# Side-chain changes in a minibinder against a 4-vinyl reductase 4VR domain-containing protein

A binder for the 4-vinyl reductase 4VR domain-containing protein has to cover a chemically mixed surface. The target's helices present aliphatic and aromatic side chains, neighboring strands add another nonpolar patch, and charged residues are interspersed with both. The problem is to shield the nonpolar groups from water without burying polar groups that have no partner.

Target sequence: MDRQLLSKILVQMRKHLKGGKEIGDMKVGALLALGHQLEAIFYYLGHELGTILKVKQIDDVKNIPNALKEKISEFNLGDVEITESTEEIVQLKLKGHSSIKDLINKGIKTEGSFCSFEAGLLAGLVEKMTNNHCFAQEVDCSLQSGKDHCEFMIVFQKD

Starting design, a four-helix minibinder of 93 residues: MKLSRKELIEDIRNGEEKNREILDAMPVKDLVEPLLVLGEFFKRLNEKNGGKPNSILDVMAKALMSLEDKEFKSLEELMKHLKEALEELAKDL

Predicted complex (target, then binder):
């Protein structure tokens, strides 16, 4: 990627966003230009936010699904289905979340993970709930698959 | 090649260090403008979702936009600033 060209694009995108114009295309442009760097930043910002939000402490992994669903609803983060919750992982489907809401209607396809903010936020919430360090990734993205949802896996990290 | 479930879990576990390596390789001065672009994006998205104060989107927008006109000597300094901003802005969430 040409860093000088990327910098010029970002300056113009920021000016466009400040002018109150269309947002979906601007996020796509930034992510296509920055790729893994921007997604890594998104992940850590989401994770940090998740660890500072107020959540209920959870002793038993069986109680994570209800607690997580409650917080996702409280913060209006989308519609969630927790598909697995074990001592090793939490897996879930999410739809209607902010990262992809405007992009699905434009038929945009991305390469690789796109919803890293949500992955980070989910990991941070579960980490706060359990006091166990978590990391997460989007394992299926609706912008690539054409499905109506994204899928995430949160792993409990080893020491 | 398709990963087994055990391999997928281990790949995700390893992804945290790979993410950290990506961030550590970026000059901190190159991060501020992308983060400000993201701040404006969160602000506009919050406006489309009713403009509610103290929403997740509002908190993220304000935290990222607090980088305006600031200089950072390291990634650690930048992330500390963002963490402190998030803690203050989200303390009632």
């Amino acid at each position: 990627m040409d860093r000088q060209l990327l910098s010029k694009i970002l300056v113009q995108m920021r000016k466009h966003l400040k002018g109150g114009k269309e947002i979906g295309d601007m996020k796509v442009g930034a992510l296509l230009a920055l790729g893994h760097q921007l997604e890594a930043i998104f992940y850590y910002l989401g994770h940090e936010l998740g660890t500072i939000l107020k959540v209920k402490q959870i002793d038993d992994v069986k109680n994570i699904p209800n607690a997580l669903k409650e917080k996702i609803s409280e913060f209006n983060l989308g519609d969630v289905e927790i598909t697995e919750s074990t001592e090793e992982i939490v897996q879930l489907k999410l739809k209607g979340h902010s990262s992809i809401k405007d992009l699905i209607n434009k038929g945009i396809k991305t390469e690789g993970s796109f919803c890293s903010f949500e992955a980070g936020l989910l990991a941070g919430l579960v980490e706060k709930m359990t006091n166990n360090h978590c990391f997460a990734q989007e394992v299926d993205c609706s912008l690539q698959s054409g499905k109506d949802h994204c899928e995430f896996m949160i792993v409990f990290q080893k020491d | 090649m398709k990963l087994s479930r055990k391999e997928l879990i281990e790949d995700i576990r390893n992804g945290e260090e790979k993410n950290r390596e990506i961030l550590d390789a970026m000059p901190v001065k190159d991060l501020v403008e992308p983060l400000l672009v993201l701040g404006e994006f969160f602000k506009r998205l919050n406006e489309k979702n009713g403009g509610k104060p103290n929403s997740i989107l509002d908190v993220m927008a304000k935290a990222l936009m607090s980088l305006e006109d600031k200089e950072f000597k390291s990634l650690e300094e930048l992330m500390k600033h963002l963490k402190e901003a998030l803690e203050e802005l989200a303390k009632d969430l």

All structures and binding effects described here are computed, not measured. Each mutant is compared with its parent, the best design up to that point.

(1) If L31H is made, binding to the target is likely to be comparable. Leu31, in the binder's second helix, rests against target Ile41, and histidine keeps that contact. Nearby, binder Glu33 reaches target Leu10, while binder Pro34 leaves target Leu34. The face of the imidazole ring apparently substitutes for leucine despite its greater polarity, but it offers no advantage, and the parent is retained.

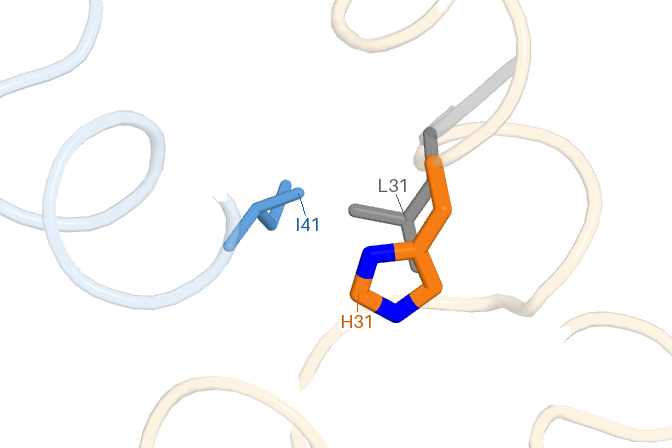
The L31H change beside target Ile41, with the old side chain in gray, the new one in orange and the target residue in blue. In every panel, a dashed line is a polar contact in that particular model; the description keeps to bonds found in a majority of the models.

(2) R20M likely leaves complex formation unaffected. Arg20, in the binder's first helix, only grazes target Tyr44, and methionine finds no lasting partner. Along the same helix, Glu10 gains a salt bridge to target Lys158, while Arg5 and Arg13 lose hydrogen bonds to the target. A nonpolar side chain presumably adds little when it covers no target surface. Arg20 stays.

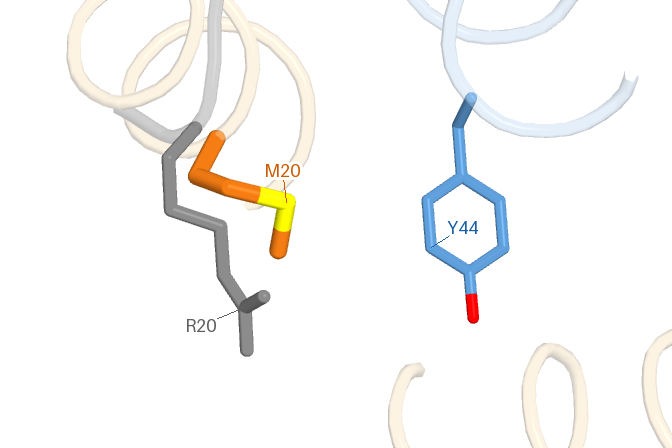
The R20M change, shown with target Tyr44.

(3) E68Y is predicted to be binding-neutral. Glu68, in a binder loop, forms a salt bridge with target Arg14, whereas tyrosine makes no persistent contact. Exposed ion pairs compete with water and often contribute little, which may explain why this one is dispensable. The change is not carried forward.

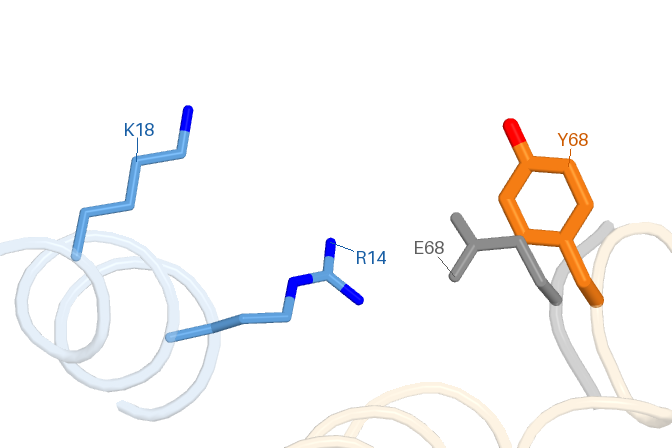
The E68Y change, shown with target Arg14 and Lys18.

(4) For the L57Y mutant, the predicted binding affinity improves. Leu57, in the binder's third helix, scarcely reaches target Ser98, but tyrosine lies against target Leu77. The longer aromatic side chain plausibly spans a gap that leucine leaves open, bringing its ring to a nonpolar residue in a target loop. This mutant becomes the parent.

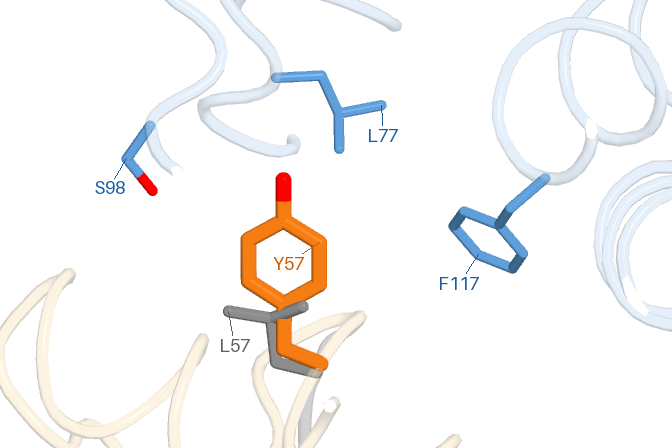
The L57Y change among target Leu77, Ser98 and Phe117.

(5) For F42Y, the computed verdict is an impaired binder. Phe42, in the binder's second helix, nestles against the target's own Phe42 and its Phe117. Tyrosine keeps these partners, and binder Tyr57 adds a contact with target Ser98, so the contacts alone do not explain the loss. A reasonable inference is that the added hydroxyl gives up water in this aromatic cluster and receives no hydrogen bond in return. Phenylalanine is kept.

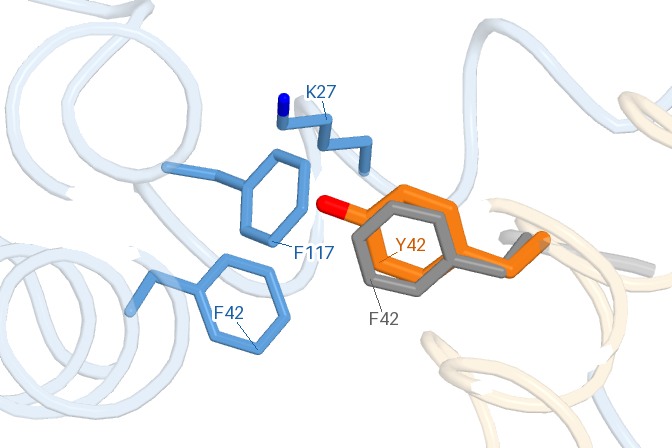
The binder's F42Y change among target Lys27, Phe42 and Phe117.

(6) Against the parent, P34I likely wins on binding. Pro34, in the binder's second helix, touches target Leu10; isoleucine instead engages target Leu6 and Ile41. Binder Met26 also reaches Ile41, and binder Asp30 forms a salt bridge with target Arg3, although the first helix loses its contacts with target Gln157. The branched side chain may fill the space between the target's helical residues more fully. Replacing proline also supplies a backbone NH, which could steady the helix. The new parent carries P34I/L57Y.

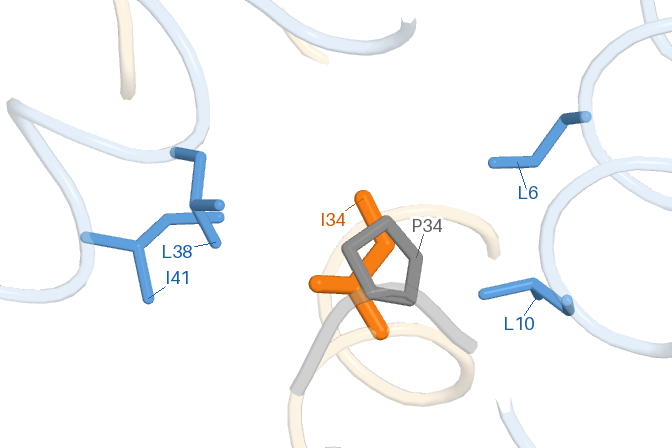
The P34I change among target Leu6, Leu10, Leu38 and Ile41.

(7) If R13A is made, binding is likely to remain about the same. Arg13, in the binder's first helix, lies along target Phe135, Val155 and Lys158 and hydrogen-bonds to the backbone of target Phe156. Alanine gives these up, but its backbone bonds to target Gln157, and binder Asn19 picks up contact with Phe135. Either these adjustments compensate or the long side chain contributes less than its reach suggests. The parent is unchanged.

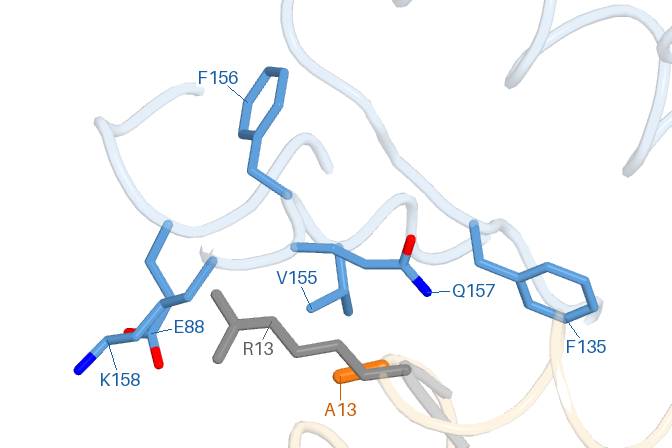
The R13A change, shown with target Glu88, Phe135, Val155, Phe156, Gln157 and Lys158.

(8) F41Y likely has no appreciable effect on complex formation. Phe41, in the binder's second helix, sits among target Leu17, Met26, Lys27 and Phe42. Tyrosine exchanges the Lys27 contact for target Ile23 and keeps the rest. The hydroxyl disfavored at binder position 42 is thus tolerated next door, perhaps because it can still reach water here. The change is not adopted.

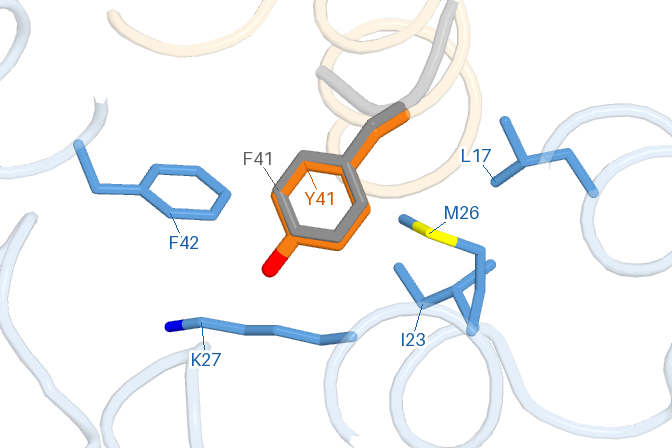
The F41Y change among target Leu17, Ile23, Met26, Lys27 and Phe42.

(9) F41W is expected to be neutral for binding. Like the parent's phenylalanine, tryptophan meets target Met26 and Phe42. It loses target Leu17 and Lys27, but leans on target Ile23 and hydrogen-bonds to that residue's backbone, as the indole NH allows. The gains and losses may cancel, and the position appears to accept aromatic rings of different size and polarity. Binder Phe41 remains.

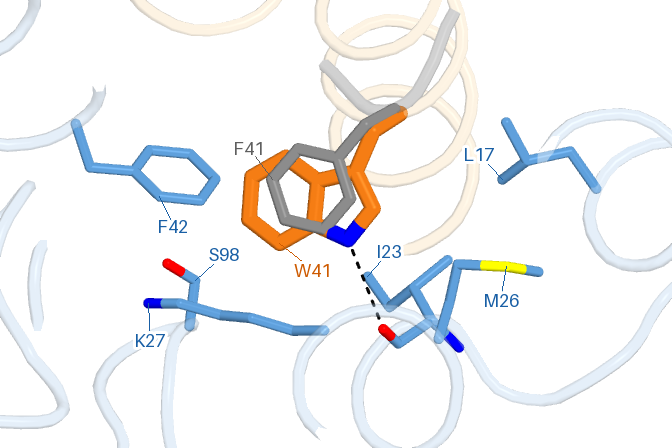
The F41W change among target Leu17, Ile23, Met26, Lys27, Phe42 and Ser98.

(10) For the K91R mutant, the modelled affinity holds steady. Lys91, in the binder's C-terminal loop, hydrogen-bonds to target Lys54 through its backbone, and arginine does the same. Because the contact belongs to the main chain and the charge is conserved, the target probably encounters little difference. Lysine is retained.

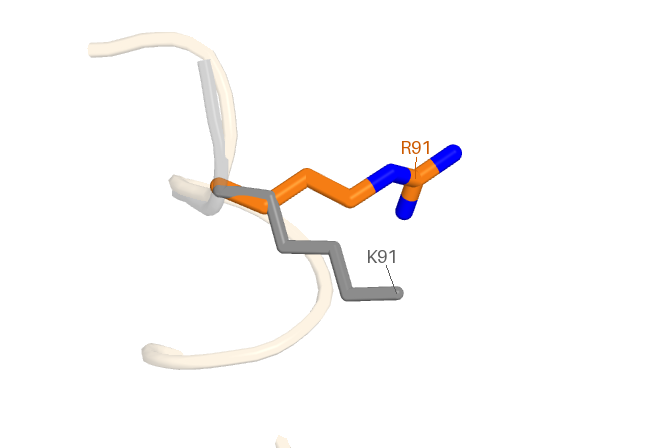
The K91R change, with no target residue near enough to be drawn.

(11) E16D yields a predicted verdict of equivalent binding. Glu16, in the binder's first helix, hydrogen-bonds to target His133 and rests against both that residue and target Phe135. Aspartate, shorter by a methylene group, loses the packing against His133 but preserves the hydrogen bond and the Phe135 contact. Either carboxylate seems able to reach the histidine, and the parent stands.

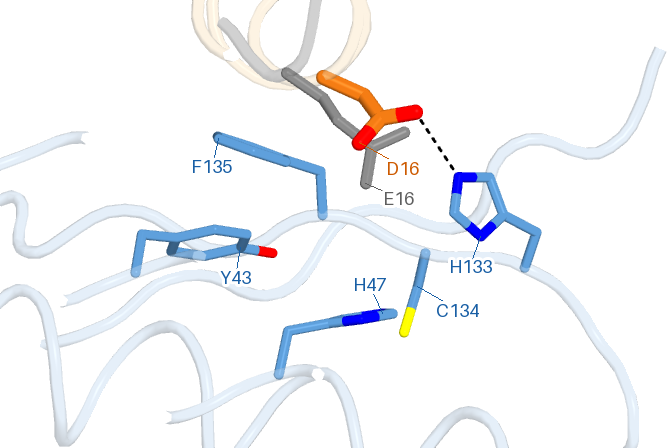
The E16D change, shown with target Tyr43, His47, His133, Cys134 and Phe135.

(12) Compared with the parent, L8Y likely ties on binding. Leu8, in the binder's first helix, touches Val139 on a target strand, and tyrosine extends to target Met153 as well. However, binder Ile9 loses target Val155, and binder Ile12 loses target Phe135 and Ala136, while hydrogen bonds to target Gln157 return. The larger ring appears to redistribute the helix's contacts without improving its overall fit. Leucine stays.

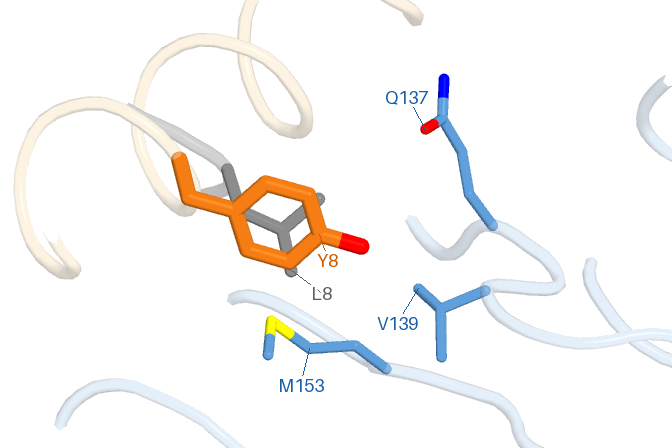
The L8Y change beside target Gln137, Val139 and Met153.

(13) If L82R is introduced, binding is likely to be similar. Leu82, in the binder's fourth helix, contacts target Tyr44. Arginine instead lies along target Glu48 and forms a salt bridge with it. The charges are complementary, but the ion pair may only repay the lost nonpolar contact and the cost of partly dehydrating the charged groups. The change is set aside.

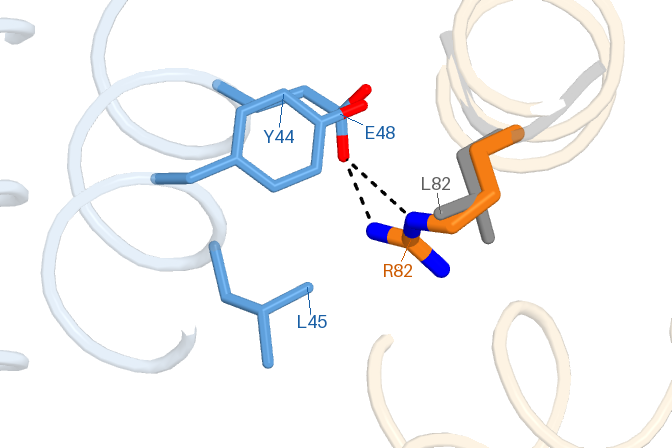
The L82R change beside target Tyr44, Leu45 and Glu48.

(14) K48Y likely neither favors nor disfavors complex formation. Lys48, in the binder's second helix, forms salt bridges with target Glu22 and Asp102 and touches target Ile23. Tyrosine keeps only a packing contact with Asp102, while binder Phe41 takes up Ile23. As at binder position 68, the ion pairs seem replaceable, possibly because water already screens them. The parent keeps its lysine.

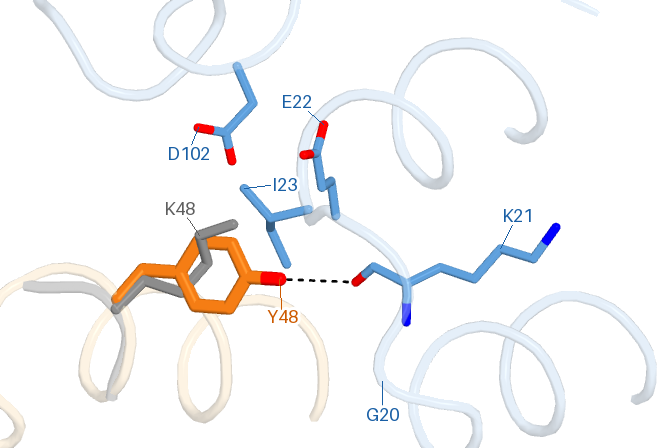
The K48Y change, shown with target Gly20, Lys21, Glu22, Ile23 and Asp102.

(15) M79F is computed to be binding-neutral. Met79, in the binder's fourth helix, lies against target Tyr44, and phenylalanine meets the same residue without finding another partner. A flexible thioether and a rigid ring apparently cover this tyrosine about equally well. Methionine is retained.

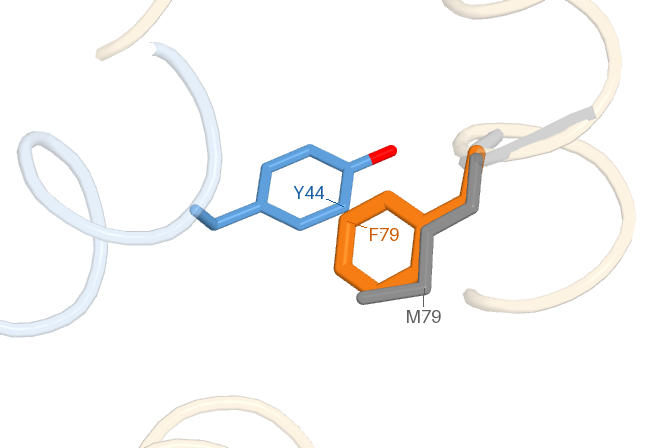
The M79F change beside target Tyr44.

The best design of the series is P34I/L57Y. Its interface is modelled with confidence, and it is predicted to bind far better than the starting design.

Final sequence: MKLSRKELIEDIRNGEEKNREILDAMPVKDLVEILLVLGEFFKRLNEKNGGKPNSIYDVMAKALMSLEDKEFKSLEELMKHLKEALEELAKDL

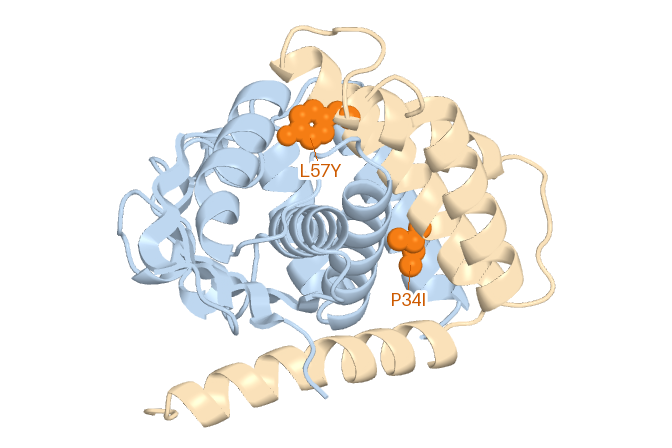
The whole final complex, with the target in pale blue, the binder in pale orange and the side chains changed by P34I/L57Y as orange spheres.

For this target, the predictions favor a nonpolar core built around the binder's second helix. Isoleucine is preferred to proline at position 34, opposite target Leu6 and Ile41, while binder Leu38, Phe41 and Phe42 gather around target Phe42. Binder position 41 accepts phenylalanine, tyrosine or tryptophan, whereas position 42 prefers phenylalanine to tyrosine. In the third helix, tyrosine is favored over leucine at position 57. Its contact with target Leu77 does not persist in the final model, so the reason for that preference remains uncertain.

Around this core, binder Ile9 and Ile12 cover the target's strands, Ile56 and Met60 meet its leucine-rich surface, and Leu86 rests on target Ile52. These positions are not varied here, so the case for keeping them nonpolar depends on their modelled contacts alone. Binder positions 8, 13, 16, 20, 31, 48, 68, 79, 82 and 91 tolerate the changes tried, and a new salt bridge or a larger ring among them brings no predicted gain. The predictions therefore favor side chains that fit the target's aliphatic surface, and argue against placing an unpartnered hydroxyl next to target Phe42 and Phe117.